A tryptophan on one helix of cytochrome b561 from Pseudomonadaceae marks the site considered here, together with a nearby phenylalanine, a proline–leucine loop and a largely polar second helix. The binder is an antibody Fv.

Target sequence: MYRSHAHIAAENPQRLIKRLCNHWRHKFPVQLDEQGGAIELPLGNCNLRIAEGHVDAQLASADQEQLQRLQTVVADHLLRMAGDEPLSIDWQS

Starting design: VH: QVQLQESGPGLVKPSQTLSLTCSFSGFSLSDPDDGVGWIRQPSGKGLEWLAHINYEDKKFYNPSLKSRLTISKDTSKNQVSLKITSVTAADTAVYFCAHLFTMFMYFDYWGQGTLVTVSS VL: DIQMTQSTSSLSASVGDRVTITCRASQSISNYLNWYQQKPGKAVKLLIYYASYLHSGVPSRFSGSGSGTDYTLTISSLQQEDFATYFCQQGYNLPLTFGQGTKLEIK

The two are predicted to dock like this:
């Protein structure tokens, strides 16, 4: 199992997580509560937790290539869900 | 409900430019998951991907035809267009447009197709 | 470019049969393998994506399996409406490429 994480500064972490989870819940299994969201993608698992002023994102995949694709997919969607807000997403192992 | 429909000229003479339009509804091509692609099928033959365009207006072409292809979108009209220059008989096919889900690069909704014949 | 090969171009079967259709990629495609059904006069339908995931509205008698270079579409109990041509397609790298198709005919 290959893992990565990012600590993403955001003006409204809860709204960002909610928008992403609601976007995917009609295609993929999603759990969403007041503390975060969990999305089970075929590429791997995406866990998003609310921290003060941040989203803590944790990704896990069966292989490194899948993880790299998952990183790209999640980052692209978070950037879109943020609208005009600039996000800095730096994936770390 | 996602729907796509192709329109095109039916008959085109060799060396001319083939112009196709895809009109769609049920999505707006504004989402990172969304693209629109063009696929063709010569009579009795397989499917060939030609091009697709994503929500950011990024364009992707089959290298075997790249110099002849131009894809574009008009978001206000929910339309995507494809031009193929310098056509030959080898370009005779049914042409489909389809919605592309970009995470896995699959085409989940297709138009009915439009036949284009290249003939003198 | 990644070539997709469906070794069987035509297959005869009867209603109720278990049918398998195979697809081979010229290199590993990491489960980026999609299956489509085409009938004359009808829009092409997506059946299976990412090797084994059933697209919404597709009957559960359809399933996909495989990994690496070798992939299989299975129809567990063939129905009258399943007689069609089936295509695999890789979504791993551009250009996107399709197998040549397998036509499933009534025996």
């Amino acid at each position: 199992m290959y893992r990565s994480h990012a600590h993403i500064a955001a003006e409204n972490p809860q709204r960002l997580i909610k928008r992403l989870c609601n976007h995917w819940r009609h295609k993929f299994p999603v759990q969403l509560d007041e503390q975060g969201g969990a999305i089970e993608l075929p590429l791997g698992n995406c866990n998003l937790r609310i921290a003060e002023g941040h989203v803590d994102a944790q990704l896990a995949s069966a292989d490194q290539e899948q993880l790299q694709r998952l990183q790209t997919v999640v980052a692209d969607h978070l950037l879109r869900m943020a609208g005009d807000e600039p996000l800095s997403i730096d994936w770390q192992s | 409900q996602v729907q796509l429909q192709e329109s095109g000229p039916g008959l085109v003479k060799p060396s001319q430019t083939l112009s196709l339009t895809c009109s769609f509804s049920g999505f707006s091509l504004s989402d990172p998951d969304d693209g629109v692609g063009w696929i063709r099928q010569p009579s009795g033959k397989g499917l060939e991907w030609l091009a697709h365009i994503n929500y950011e207006d990024k364009k992707f072409y089959n290298p075997s035809l790249k110099s002849r292809l131009t894809i574009s979108k008009d978001t206000s009209k929910n339309q995507v267009s494809l031009k193929i220059t310098s056509v030959t008989a080898a370009d005779t096919a049914v042409y489909f447009c389809a919605h592309l889900f970009t995470m896995f690069m699959y085409f989940d909704y297709w138009g009915q197709g439009t036949l284009v014949t290249v003939s003198s | 470019d990644i070539q997709m090969t469906q070794s069987t171009s035509s297959l005869s079967a009867s209603v109720g049969d278990r049918v398998t259709i195979t697809c081979r990629a010229s290199q590993s495609i990491s489960n980026y393998l999609n299956w489509y059904q085409q009938k004359p006069g009808k829009a092409v339908k997506l059946l299976i994506y990412y090797a084994s995931y059933l697209h919404s509205g597709v009957p559960s008698r359809f399933s996909g399996s495989g990994s690496g270079t070798d992939y299989t579409l299975t129809i567990s109990s063939l129905q009258q409406e399943d007689f069609a041509t089936y295509f695999c397609q890789q979504g791993y790298n551009l250009p996107l490429t399709f197998g040549q198709g397998t036509k499933l005919e009534i025996k």

Binder residues carry H: for the heavy chain or L: for the light chain, and target residues have no prefix. Numbering runs sequentially along each chain and follows no antibody scheme. All structures and outcomes below are computed predictions, not measurements.

## Variant 1: H:F104→P

Would you expect H:F104→P, in CDR-H3, to destabilise the starting complex?

Result: Yes, the complex is predicted to be greatly destabilised. H:F104 rests against P42 and L43, whereas the variant has no reliably modelled binding position. Proline removes much of the side chain and constrains the backbone, and either effect could be responsible. The starting design remains the current lead.

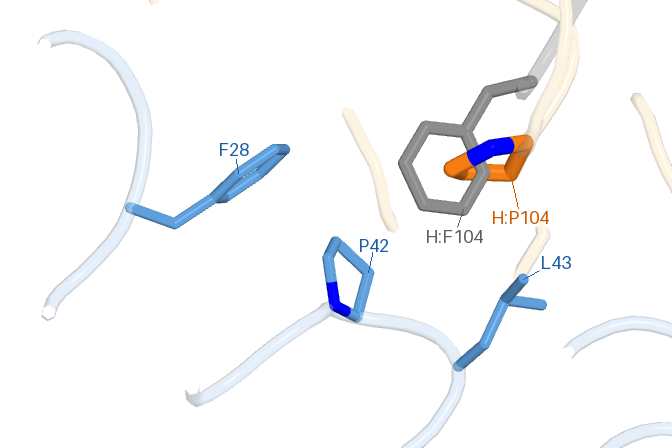
H:F104→P beside F28, P42 and L43, with the old side chain gray, the new one orange and target residues blue. Here and below, any dashes link polar atoms that lie close in one sampled model; the text goes by what most predictions agree on, which may be fewer bonds.

## Variant 2: H:D33→Y and H:F101→D

If you tried H:D33→Y in CDR-H1 with H:F101→D in CDR-H3, what would you anticipate?

Result: A steep decline in predicted binding. H:D33 hydrogen-bonds to H23, W24 and H77, while H:F101 lies against K27 and F28. The variant cannot be placed with confidence. Tyrosine may crowd a polar site and aspartate may poorly replace a hydrophobic ring, but their effects cannot be separated.

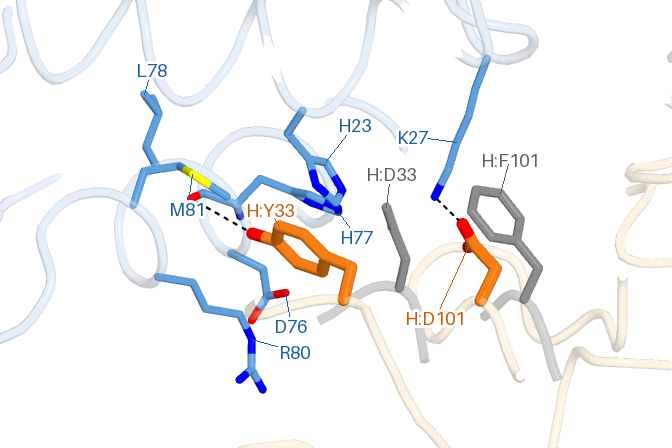
H:D33→Y and H:F101→D, with target residues including H23, K27, H77 and R80.

## Variant 3: L:Y32→W and L:Y53→L

So if I introduce L:Y32→W in CDR-L1 and L:Y53→L in CDR-L2, does binding go down?

Result: Yes, predicted binding drops sharply. In the current lead, L:Y32 leans on R69 and L:Y53 on P42. Both replacements offer hydrophobic surface in a different shape, but no dependable arrangement emerges to show which is at fault.

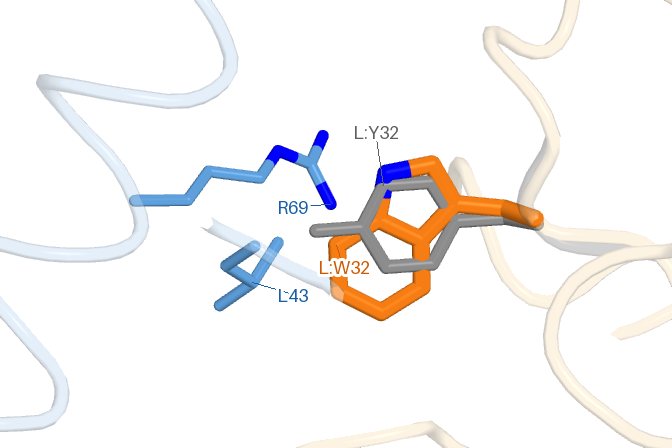
L:Y32→W near L43 and R69, with the variant superimposed on the earlier design's pose.

## Variant 4: H:D33→L and L:N93→Y

Does a variant with H:D33→L and, in CDR-L3, L:N93→Y bind less or more avidly than the current lead?

Result: Far less avidly, the prediction says, and its position on the target is uncertain. Leucine cannot make aspartate's side-chain hydrogen bonds to H23, W24 and H77. L:N93 has no lasting target contact to lose, so suspicion falls on H:D33→L, although the added tyrosine could also interfere.

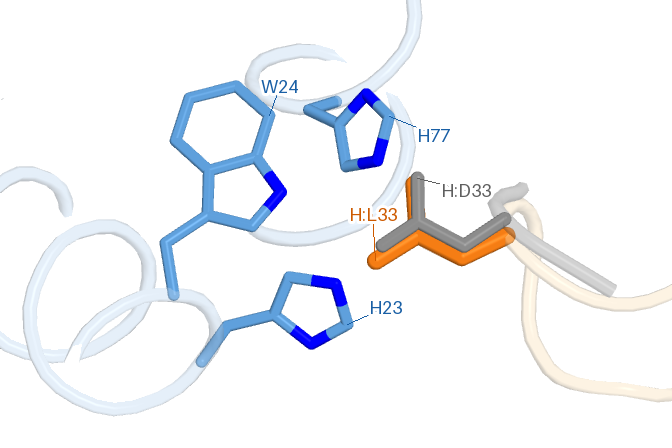
H:D33→L near H23, W24 and H77, with the variant superimposed on the earlier design's pose.

## Variant 5: H:P32→I

Could you tell me whether H:P32→I, in CDR-H1, tends to improve or spoil binding?

Result: It is predicted to improve it. Isoleucine keeps proline's contacts with H77 and R80 and also reaches D76, while H:Y55 now settles against R80. The larger, branched side chain probably covers this helix face more fully. This variant becomes the current lead.

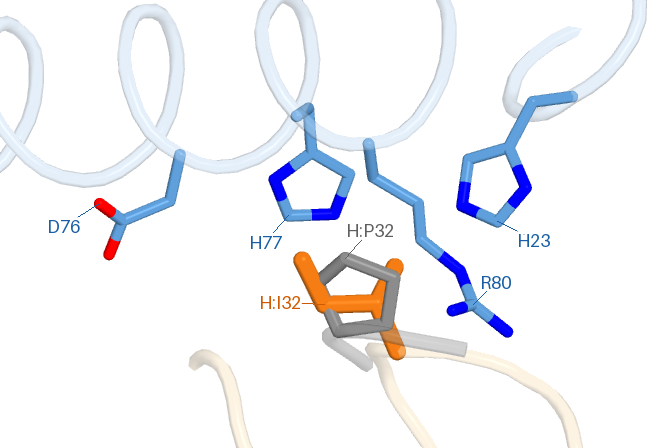
H:P32→I with H23, D76, H77 and R80.

## Variant 6: H:I32→Y and L:Y32→Q

Would you expect H:I32→Y together with L:Y32→Q to destabilise the complex?

Result: Yes, computed stability falls a long way. H:Y32 retains R80 but trades D76 and H77 for H23 and M81, while L:Q32 still touches R69. Hydrogen bonds from H:S30 to R80 and from L:Y50 to Q66 disappear. New contacts, including a salt bridge between H:E56 and R80, do not compensate. The bulky ring may shift the fit on the helix, though the light-chain replacement could contribute.

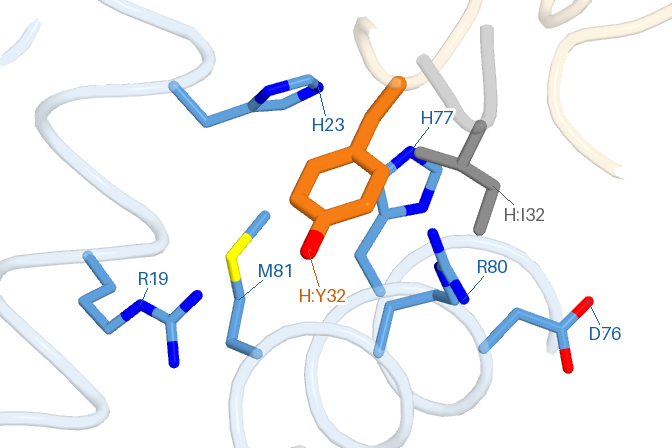
H:I32→Y with target residues including H23, D76, H77, R80 and M81.

## Variant 7: H:F104→V

What outcome would you anticipate from H:F104→V?

Result: A large decline in modelled binding. Valine touches L43 but no longer P42. H:M103 also loses F28, and L:S30 its hydrogen bond to E65, although L:Y32 and L:Y50 gain some packing. Valine seems too short to span the proline–leucine loop.

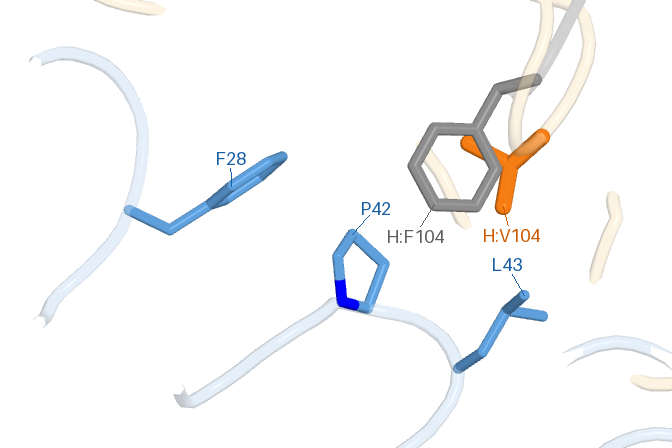
H:F104→V beside F28, P42 and L43.

## Variant 8: L:Y50→Q and L:Y92→E

If I introduce L:Y50→Q in CDR-L2 and L:Y92→E in CDR-L3, does binding go down?

Result: Yes, it is predicted to drop. L:Q50 stays against P42 but lacks tyrosine's hydrogen bond to Q66. L:Y92 packs and hydrogen-bonds with both E65 and R69, whereas glutamate forms a salt bridge to R69 while bringing its negative charge close to E65. H:D33 also loses its bond to W24. Repulsion and lost hydrogen bonds plausibly outweigh the new bridge.

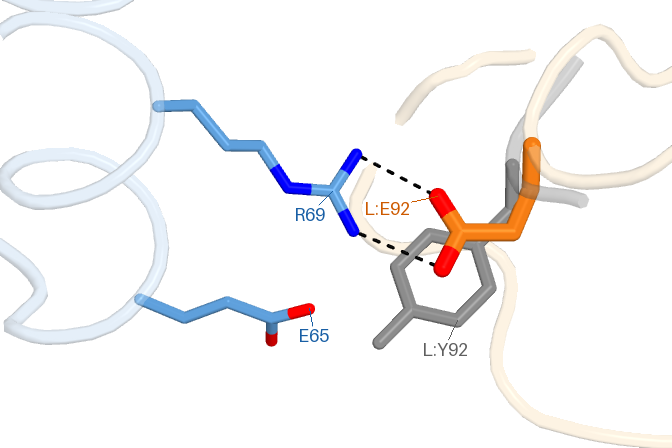
L:Y92→E with E65 and R69.

## Variant 9: L:Y92→T

May I ask whether the L:Y92→T variant binds less or more avidly than the current lead?

Result: About equally avidly, as predicted. Threonine gives up tyrosine's contacts with E65 and R69, but L:Y32 gains a hydrogen bond to R69 and H:D108 a salt bridge to K27. These may offset the loss, so a residue with many contacts need not be indispensable. The current lead keeps L:Y92.

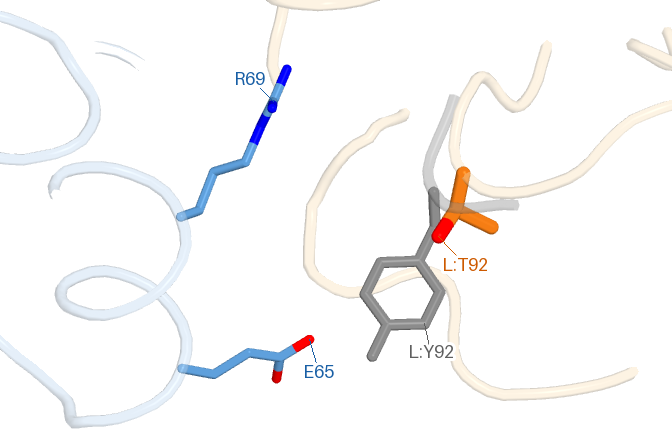
L:Y92→T with E65 and R69.

## Variant 10: L:S30→K and L:Y50→L

Does L:S30→K in CDR-L1, combined with L:Y50→L, tend to improve or spoil binding?

Result: It is predicted to spoil it badly. Lysine exchanges serine's hydrogen bond to E65 for a salt bridge to D63 and packing against D63 and Q66. Leucine keeps P42 but cannot hydrogen-bond to Q66, and H:D33 loses its bond to W24. Those last two losses echo variant 8, which suggests a role for L:Y50 without isolating it.

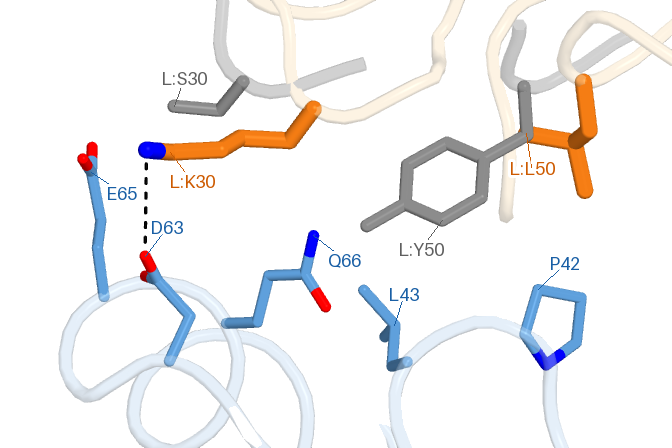
L:S30→K and L:Y50→L with P42, L43, D63, E65 and Q66.

## Variant 11: H:Y55→R and L:Y50→H

Would you expect H:Y55→R, in CDR-H2, and L:Y50→H to destabilise the complex?

Result: Yes, severe destabilisation is predicted, with no trustworthy geometry to inspect. H:Y55 lies against R80, where an arginine might be repelled. Histidine is shorter than L:Y50 and may fail to reach Q66 while covering P42. Either explanation remains conjecture.

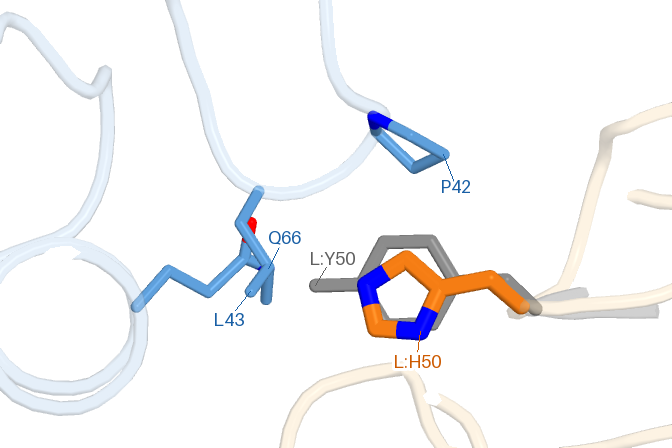
L:Y50→H with P42, L43 and Q66.

## Variant 12: H:I32→V and H:F101→M

If you tried H:I32→V with H:F101→M, what would you anticipate for binding?

Result: A large predicted decline, and no clear binding position. H:I32 covers D76, H77 and R80, and H:F101 covers K27 and F28. Both replacements stay hydrophobic, but one shortens a side chain and the other removes a flat ring. Shape therefore seems to matter in at least one of these places.

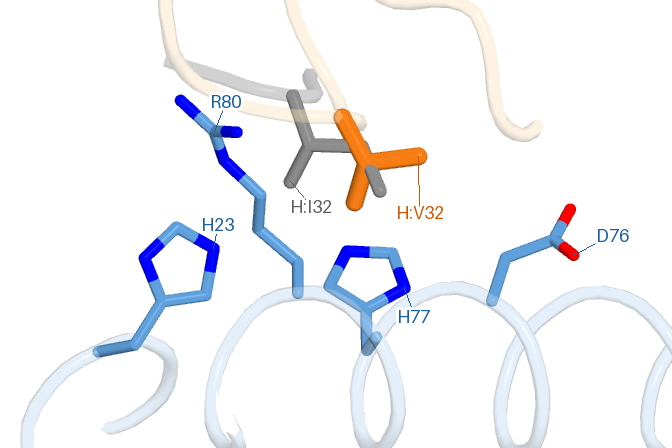
H:I32→V with H23, D76, H77 and R80.

## Variant 13: H:D34→N and H:F104→L

So if I introduce H:D34→N in CDR-H1 along with H:F104→L, does binding go down?

Result: No, predicted binding goes up. Leucine holds both P42 and L43, as phenylalanine does, presumably because it reaches further than valine. H:D34→N removes a charge at a position with no persistent target contact before or after, and L:S30 loses its bond to E65. The contacts do not explain the gain, and neither replacement can claim it alone. Both join H:I32 in the current lead.

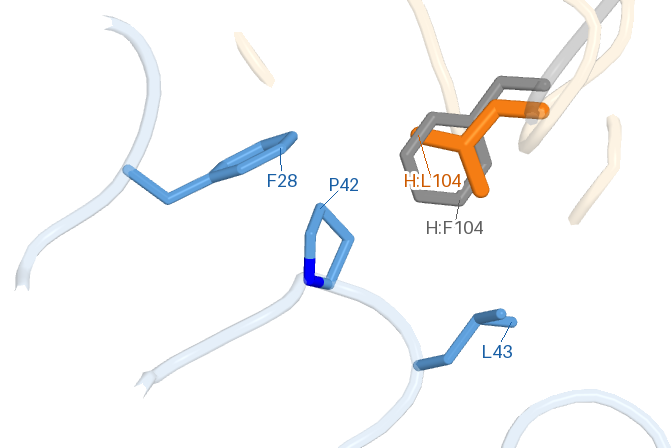
H:F104→L beside F28, P42 and L43.

## Variant 14: H:F101→I and L:Y50→W

Does a variant carrying H:F101→I and L:Y50→W bind less or more avidly than the current lead?

Result: It is modelled to bind much less avidly, and its placement is unreliable. Isoleucine may not reproduce the broad contact of H:F101 with K27 and F28. L:Y50 now touches both P42 and L43 and hydrogen-bonds to Q66, a fit that the larger tryptophan, with no hydroxyl, could upset.

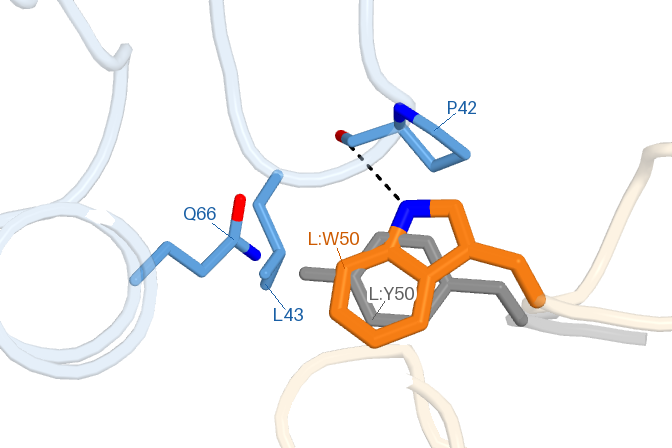
L:Y50→W with P42, L43 and Q66.

## Variant 15: L:Y53→M and L:Y92→Q

Could you let me know whether L:Y53→M with L:Y92→Q tends to improve or spoil binding?

Result: The pair is predicted to spoil it. Methionine loses the contact with P42. Glutamine hydrogen-bonds to E65 and R69 but lacks tyrosine's packing, while L:S30 regains its bond to E65. Since threonine is tolerated in place of L:Y92, losing L:Y53 is the likelier cause, though it is not tested alone.

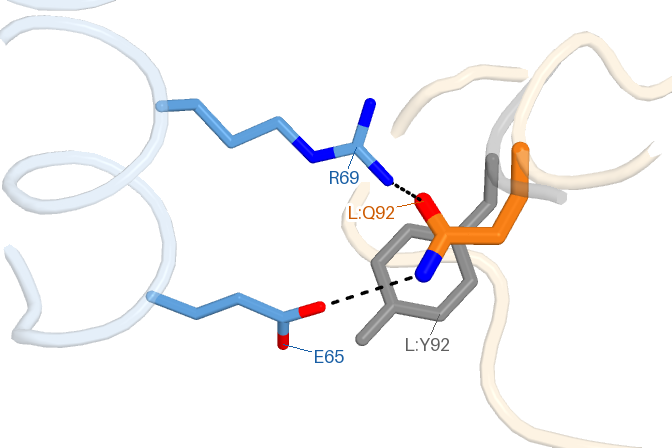
L:Y92→Q with E65 and R69.

## Variant 16: H:S30→D and H:M103→I

Would you expect H:S30→D in CDR-H1 and H:M103→I in CDR-H3 to destabilise the complex?

Result: No, the complex is predicted to be stabilised. H:D30 keeps the backbone hydrogen bond to R80. Isoleucine retains methionine's contacts with W24, F28 and V73 and exchanges L41 for H77. H:D31 and H:D33 gain salt bridges to K27, and H:D33 also gains packing against H77. Better charge pairing and a snugger fit may both help, but the replacements' shares are unknown. Both enter the current lead.

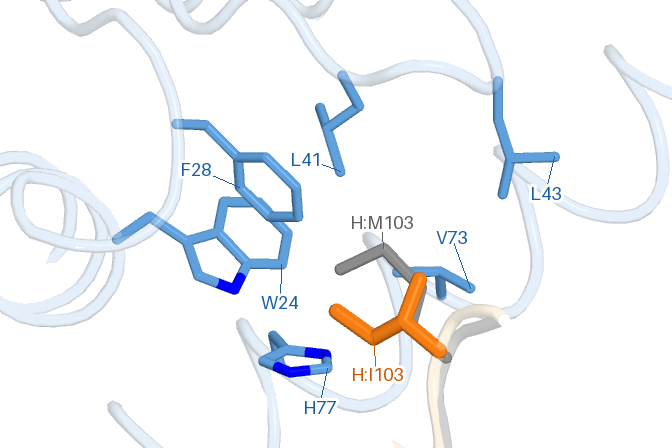
H:M103→I with W24, F28, L41, L43, V73 and H77.

## What the target wants

The best design overall carries H:S30→D, H:P32→I, H:D34→N, H:M103→I and H:F104→L. Its predicted binding is far better than that of the starting design, and its interface is modelled with confidence.

Final design: VH: QVQLQESGPGLVKPSQTLSLTCSFSGFSLDDIDNGVGWIRQPSGKGLEWLAHINYEDKKFYNPSLKSRLTISKDTSKNQVSLKITSVTAADTAVYFCAHLFTILMYFDYWGQGTLVTVSS VL: DIQMTQSTSSLSASVGDRVTITCRASQSISNYLNWYQQKPGKAVKLLIYYASYLHSGVPSRFSGSGSGTDYTLTISSLQQEDFATYFCQQGYNLPLTFGQGTKLEIK

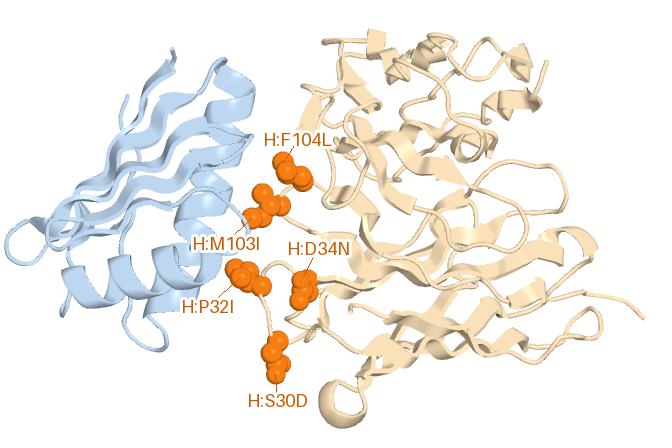
The whole final complex, with the target pale blue, the binder pale orange and side chains that differ from the start as orange spheres.

The predictions favor a hydrophobic CDR-H3, with H:F101 against K27 and F28, H:I103 against W24, F28, V73 and H77, and H:L104 long enough to cover both P42 and L43. In CDR-H1 they favor a branched aliphatic side chain among small acidic ones. H:I32, the only gain shown by a single replacement, lies along D76, H77 and R80. H:D33 hydrogen-bonds to H23, W24 and H77 and joins H:D31 in pairing with K27, while H:Y55 and the backbone of H:D30 hold R80.

On the light chain, the predictions favor keeping tyrosines: L:Y32 against L43 and R69, L:Y53 against P42, and L:Y50 on the proline–leucine loop with a hydrogen bond to Q66. L:Y92 is more forgiving and accepts threonine.

They disfavor proline or valine at H:104. With less certainty, because the evidence comes from paired replacements, they also disfavor tyrosine or valine at H:32, an acid next to E65, an arginine next to R80, and giving up H:D33, H:F101 or L:Y50.